A nanobody against the HigA antidote protein, edit by edit

The target was a bacterial HigA family addiction module antidote protein, or possibly one domain of it: MGTMIRKPTHPGAIIRQDYMEPLSLTVTALAAHLGISRKHLSQVLHERASVTSGLALRLAKAFDTTPDLWLNLQRKRDLWEAERDTPGLENVEPLPGLQDIGKELR

The starting nanobody, numbered sequentially along the chain rather than by an antibody scheme, was: EVQLVESGGGLVQPGRSLTLSCAASGFTSSSGPAGWYRQAPGKQRELVAAILGGTTNYADSVKGRFTISRDNAKNSIYLQMNSLRPEDTALYYCARAGSRSDEAKLVWGQGTQVTVSS

Predicted structure:
Amino acid sequence: MGTMIRKPTHPGAIIRQDYMEPLSLTVTALAAHLGISRKHLSQVLHERASVTSGLALRLAKAFDTTPDLWLNLQRKRDLWEAERDTPGLENVEPLPGLQDIGKELR
Amino acid sequence: EVQLVESGGGLVQPGRSLTLSCAASGFTSSSGPAGWYRQAPGKQRELVAAILGGTTNYADSVKGRFTISRDNAKNSIYLQMNSLRPEDTALYYCARAGSRSDEAKLVWGQGTQVTVSS
Repeated sequence: MGTMIRKPTHPGAIIRQDYMEPLSLTVTALAAHLGISRKHLSQVLHERASVTSGLALRLAKAFDTTPDLWLNLQRKRDLWEAERDTPGLENVEPLPGLQDIGKELR
Repeated sequence: EVQLVESGGGLVQPGRSLTLSCAASGFTSSSGPAGWYRQAPGKQRELVAAILGGTTNYADSVKGRFTISRDNAKNSIYLQMNSLRPEDTALYYCARAGSRSDEAKLVWGQGTQVTVSS
């Protein structure tokens, strides 16, 4: 089975657990440093909002990471949720002839 | 590749002062959140002070005596420790965000010993 059994960690949890808790950072201080509203940051920290490309750039600069770190965490979480909540996905079939294309490209 | 090196520890009498320094190398930014921790023998590591931008935070046991500061030009973080007490005796570590890697973690130094004793 190729489906992940465990729910992937939301980037909001990483911000809380790996930066805010160890350094006792407040939501107010971090939001000000990132240049976003407290409400926006709180929604991300409670896993109610996604890390967008803009926020990923801000987080990367603040925490000296790549932006892709944050986007990859969000992407994995989004795909896990989508596999479980995408109406009609089971009806999508491969395009006709894709296996023939693969053989030609070998 | 990234490294934090603490210095400035030593043996001092109660009531005296010390300044700890933490020199960072290999980091791409000088502005990430950072802090000082300490660990006394047989105790858990505890946060002493943290800094993010213009905001500082201190453990209750050191408020008014310790000051964290940052010099971005030298890529360094400092802890000014005044009115030292025997209970301040510990191994002091600096930590900061950043690693130039795809991992979200704090990077830690190896520590500098502070001993406050008569």

The site on the target was a largely hydrophobic patch around Tyr19, Leu23, Leu25 and Phe63, bordered by loops carrying Ser24 and Asp64. The binder's CDR1 reached Asp64 and the patch, its CDR2 lay by Ser24 and Leu25, and its CDR3 covered Tyr19. Every structure and every effect on binding here is a prediction, presumably a sensible one, and none was measured. Each design was built on the best so far, the template, and compared with it.

Phe27Lys + Pro33Ser ranked far worse than the starting template. Binder Pro33 had rested against target Leu23, Leu25 and Phe63, while Phe27 only grazed target Asp64. A polar serine may have suited that greasy patch poorly, but the new complex could not be modelled reliably, and neither edit was tested alone.

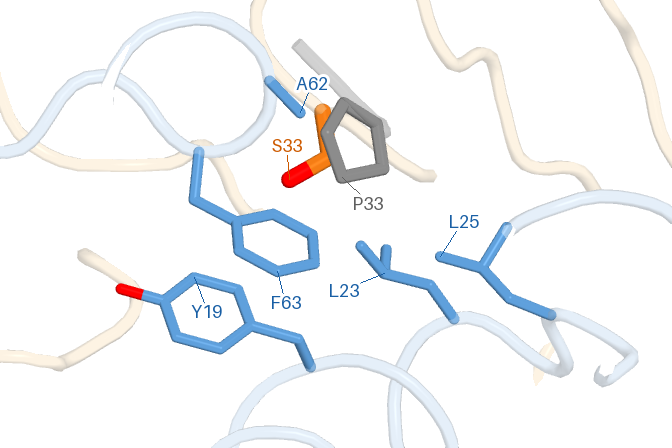
Pro33Ser, with the old side chain gray, the new one orange, and target residues including Leu23, Leu25 and Phe63 blue. Here and below, any dashes link polar atoms that lie close in one sampled model; some don't hold up in repeat predictions, and the text doesn't count them.

Gly53Lys + Ala104Tyr scored far below the template. Binder Gly53 had brushed target His33, and Ala104 had sat against target Tyr19 and Trp70. Both edits added bulk, so crowding was plausible, though no trustworthy pose emerged to show it.

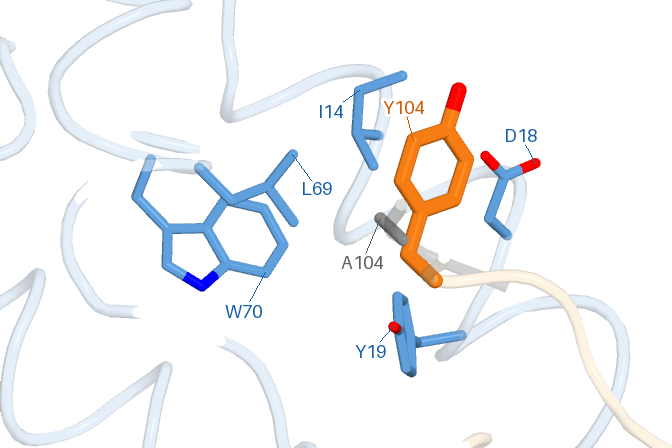
Ala104Tyr beside target Tyr19, Leu69 and Trp70.

Ala97Gly + Asp102Ser was predicted to be deleterious. Without its methyl group, binder residue 97 only skimmed target Tyr19 and Phe63, and Ser102 lacked the aspartate's hydrogen bond to target Thr66. Looser packing on the aromatic rings was one possible cause.

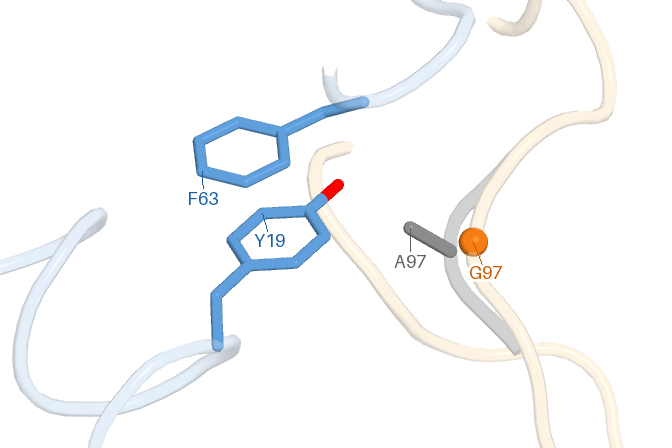
Ala97Gly with target Tyr19 and Phe63.

Gly54Ser + Thr55Ser ranked better and became the template. Binder residue 54 had no stable target contact before or after, and the smaller Ser55 touched target Ala29 more lightly than threonine had. The contacts did not explain the gain.

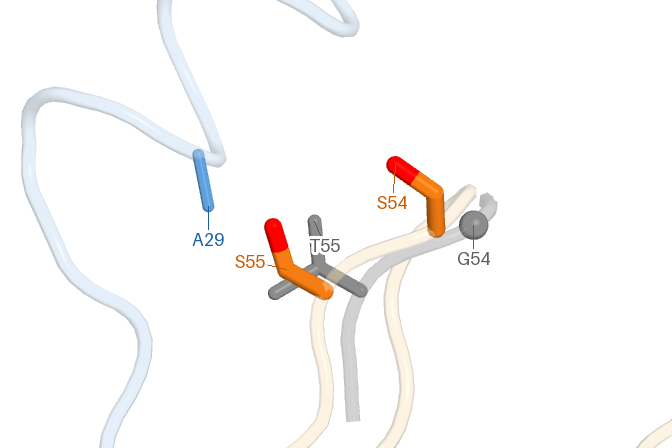
Gly54Ser + Thr55Ser near target Ala29.

Arg100Gly + Asp102Ile was predicted to be neutral, so the template stayed. Binder residue 100 lost its backbone hydrogen bond with target Asp64, and residue 102 lost its bond to target Thr66. Both bonds therefore looked dispensable.

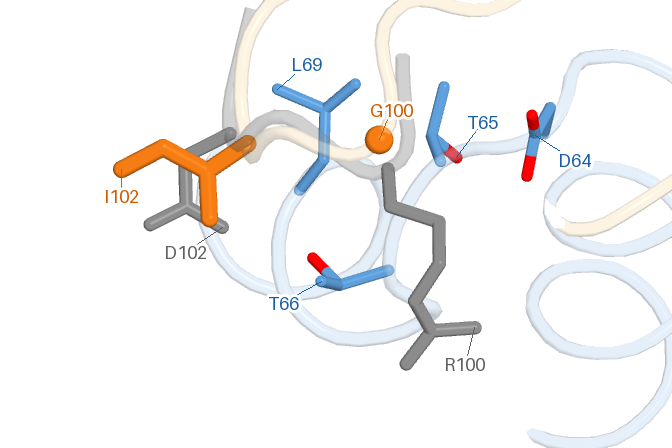
Arg100Gly + Asp102Ile alongside target Asp64, Thr66 and Leu69.

Thr28Lys + Pro33Leu + Lys105Val underperformed in silico. Binder Thr28 had hydrogen-bonded to target Asp64, but lysine made no lasting contact despite its complementary charge. Leu33 leaned on target Tyr19 and Leu23, giving up Leu25 and Phe63, and Val105 lost a backbone bond to Tyr19. Backbone bonds from binder Arg100 and Ser101 went too, suggesting a wider shift in the pose.

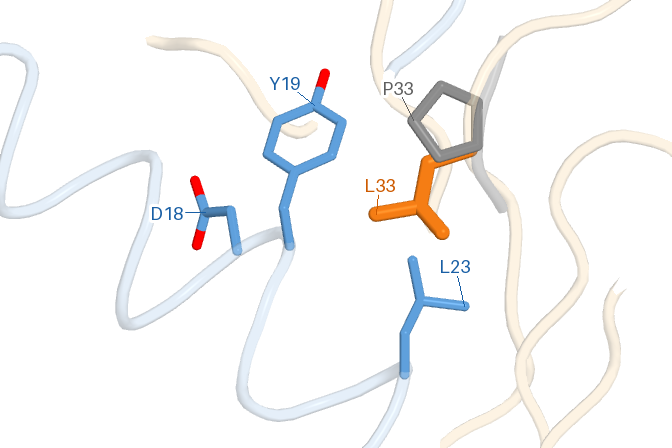
Pro33Leu near target Asp18, Tyr19 and Leu23, with the old binder laid onto the new pose.

Phe27Pro + Pro33Ala ranked far worse. No dependable pose was found. Alanine offered less surface than binder Pro33 to target Leu23, Leu25 and Phe63, while proline at 27, formerly just touching target Asp64, could have distorted CDR1.

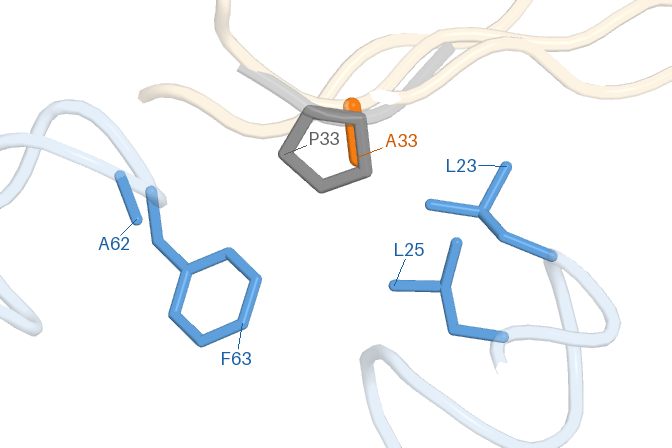
Pro33Ala facing target Leu23, Leu25 and Phe63.

Ser30Thr + Asp102Gly + Lys105Ala scored far above the template and replaced it. Binder residue 30 still had no steady contact, Gly102 gave up the bond to target Thr66, and Ala105 gave up the backbone bond to target Tyr19. The binder also lost its backbone bonds from Arg100 and Ser101, and Pro33 came off target Leu23.

In exchange, binder Phe27 settled against target Asp64, the Ser29 backbone bonded to that same aspartate, and the Gly98 backbone bonded to target Tyr19. A less bulky, more flexible CDR3 may have let both loops reseat, although no single edit could be credited.

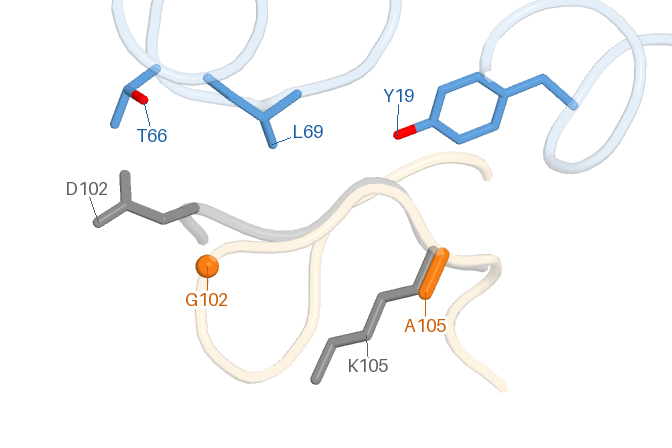
Asp102Gly + Lys105Ala with target Tyr19, Thr66 and Leu69.

Phe27Trp + Ala97Leu + Ser99Gln was predicted to be strongly deleterious. Binder Trp27 made only faint contact with target Asp64, and Leu97 kept target Tyr19 but traded Phe63 for Leu23. Gln99 gained packing on target Thr65, yet the recently acquired bonds from binder Ser29 and Gly98 vanished. The larger side chains may have pushed the loops out of place.

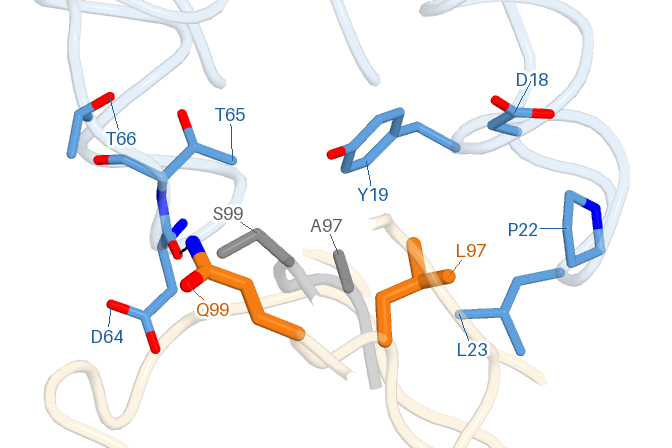
Ala97Leu + Ser99Gln among target Tyr19, Leu23 and Thr65.

Gly102Leu + Ala104Gly ranked worse. Binder residue 102 lost its light touch on target Leu69, and residue 104 left target Tyr19. Binder Arg100 found a salt bridge with target Asp18, but Gly98 lost its bond to Tyr19. The new charge pair apparently could not make up for uncovering that tyrosine.

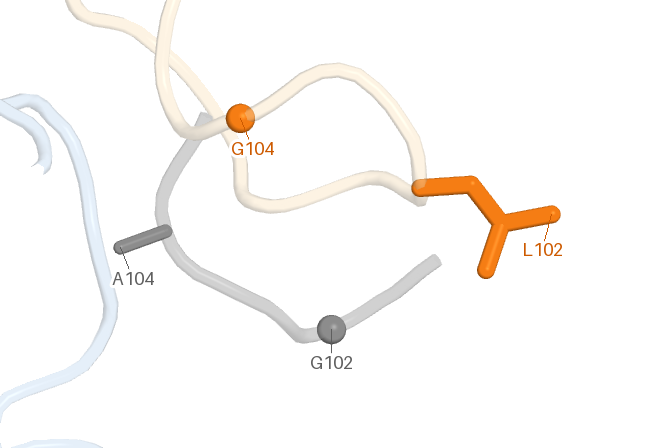
Gly102Leu + Ala104Gly, with the old binder laid onto the new pose and no target residue close enough to draw.

Asn57His + Glu103Lys outperformed the template in silico, and both edits were carried forward. Binder Asn57 had hydrogen-bonded to the backbone of target Leu23 and Ser24, whereas histidine lay against Ser24. Residue 103 grazed target Leu69 either way. The ring's packing may have helped, or the charge reversal may have suited a site bearing Asp18 and Asp64, but the contacts did not settle it.

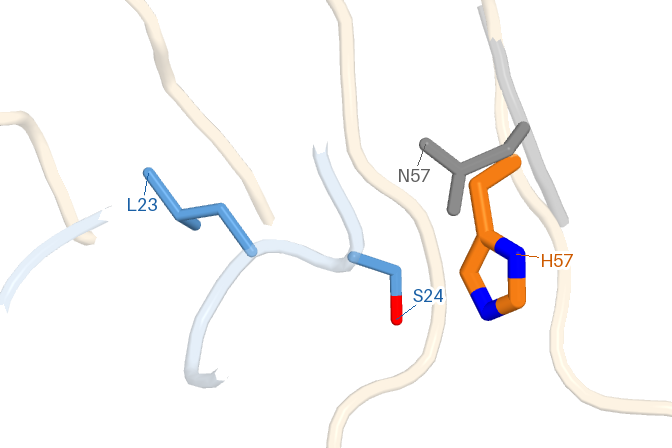
Asn57His next to target Leu23 and Ser24.

His57Asn + Ala104Met scored below this new template. Binder Asn57 recovered its bond to the target Ser24 backbone. Met104 reached beyond target Tyr19 to Ile14, Leu69, Trp70 and Leu73, and binder Ala105 gained a backbone bond to Tyr19. These richer contacts did not explain the decline, which could have come from losing histidine or from accommodating methionine.

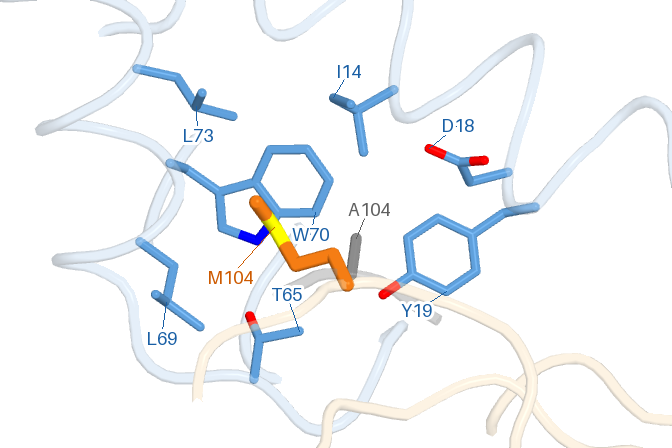
Ala104Met amid target Ile14, Tyr19, Leu69, Trp70 and Leu73.

Ser31Gln + Gly98Tyr was predicted to be deleterious. Binder residue 31 stayed at the fringe of target His33. Tyr98 kept the backbone bond with target Phe63 and pressed on Asp64, but lost the bond to Tyr19. Binder Ser99 and Arg100 now bonded to Asp64, while Phe27 lost its packing and Thr28 its backbone bond there. CDR3 seemed to have partly displaced CDR1 from the aspartate.

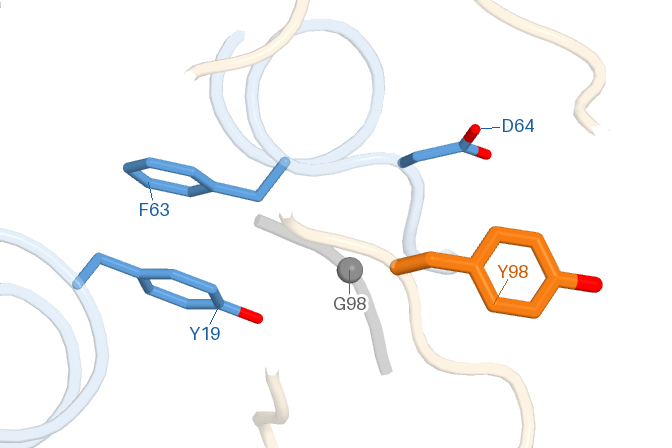
Gly98Tyr with target Tyr19, Phe63 and Asp64.

Ser55Met + Leu106Phe ranked far worse. Binder Met55 turned a glancing contact with target Ala29 into packing on Leu25 and Ala29. Phe106 kept leucine's partners, target Pro22 and Leu23, and added Tyr19. The contacts gave no clear reason for so large a drop, though the extra bulk may have strained the fit.

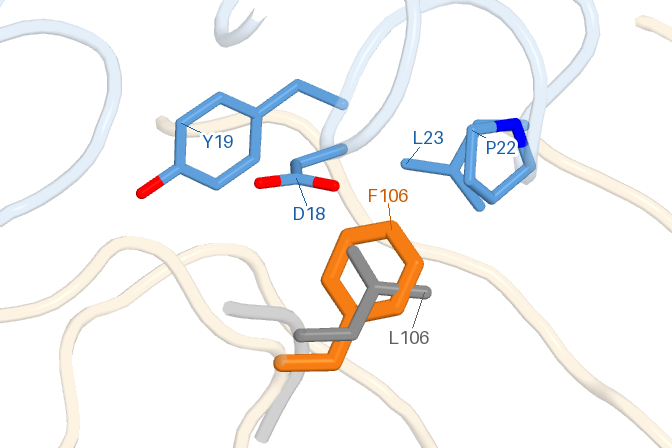
Leu106Phe against target Tyr19, Pro22 and Leu23.

Phe27Tyr + Ser29Tyr scored level with the template and was not kept. Both binder tyrosines merely brushed target Asp64, which lost the packing from residue 27 and the backbone bonds from residues 28 and 29. That exact CDR1 arrangement thus appeared not to be essential.

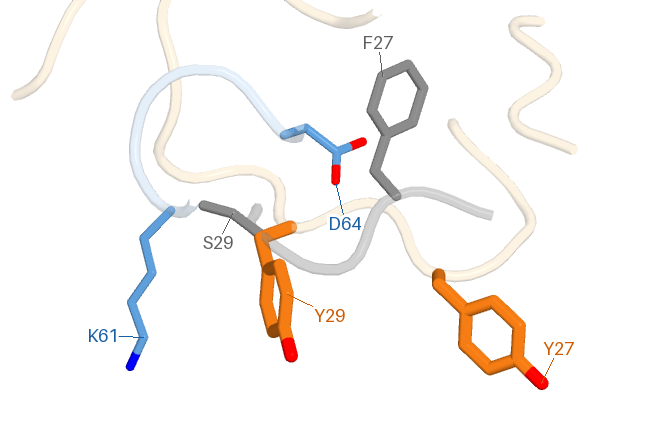
Phe27Tyr + Ser29Tyr near target Lys61 and Asp64.

Pro33Met + Ala105Met underperformed by a wide margin in silico. Binder Met33 kept target Leu25 and Phe63 and added Tyr19 and Leu23, while Met105 gained a backbone bond to Tyr19. Added contacts again failed to explain the result. Proline's rigidity may have mattered to the shape of CDR1 in a way that a flexible hydrophobic chain could not replace.

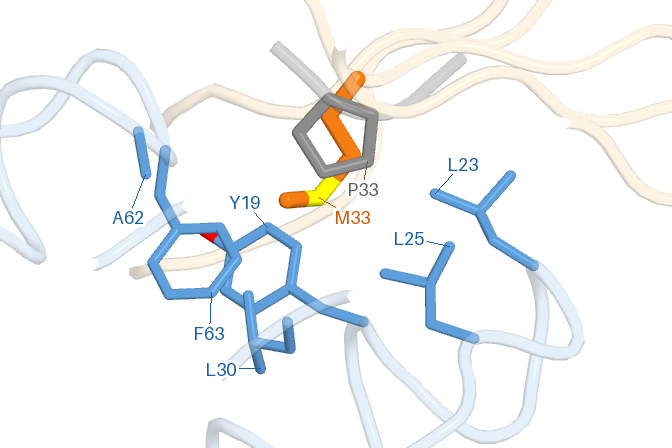
Pro33Met among target Tyr19, Leu23, Leu25 and Phe63.

The best design overall carried Ser30Thr + Gly54Ser + Thr55Ser + Asn57His + Asp102Gly + Glu103Lys + Lys105Ala. It ranked far better than the start, with a confidently predicted interface, and its sequence was: EVQLVESGGGLVQPGRSLTLSCAASGFTSTSGPAGWYRQAPGKQRELVAAILGSSTHYADSVKGRFTISRDNAKNSIYLQMNSLRPEDTALYYCARAGSRSGKAALVWGQGTQVTVSS

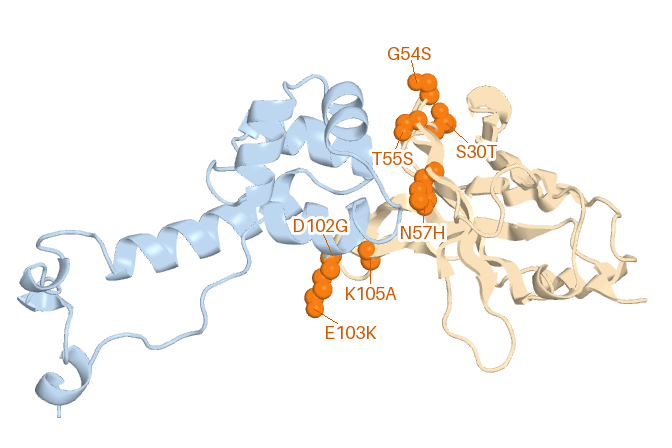
The whole final complex, with the target pale blue, the binder pale orange and the side chains that differ from the start as orange spheres.

Against this target, the predictions favored compact binder residues over the hydrophobic patch: Pro33 on target Leu25 and Phe63, Ala97 on Tyr19 and Phe63, Ala104 on Tyr19, and Gly98 bonding through its backbone to Tyr19 and Phe63. Every design that changed one of these ranked worse, although always with other edits present. Around them, binder Tyr37, Leu47, Ala50 and Leu106 covered target Pro22 and Leu23, Leu52 spanned target Leu25 and the adjoining helix, and Thr28 gave target Asp64 a polar partner.

At the edges, the predictions favored combinations with small binder residues at 55, 102 and 105, and histidine at 57 together with lysine at 103. They argued against replacing Pro33, against enlarging or shrinking the alanines at 97 and 104, and against adding bulk simply to touch more of the target.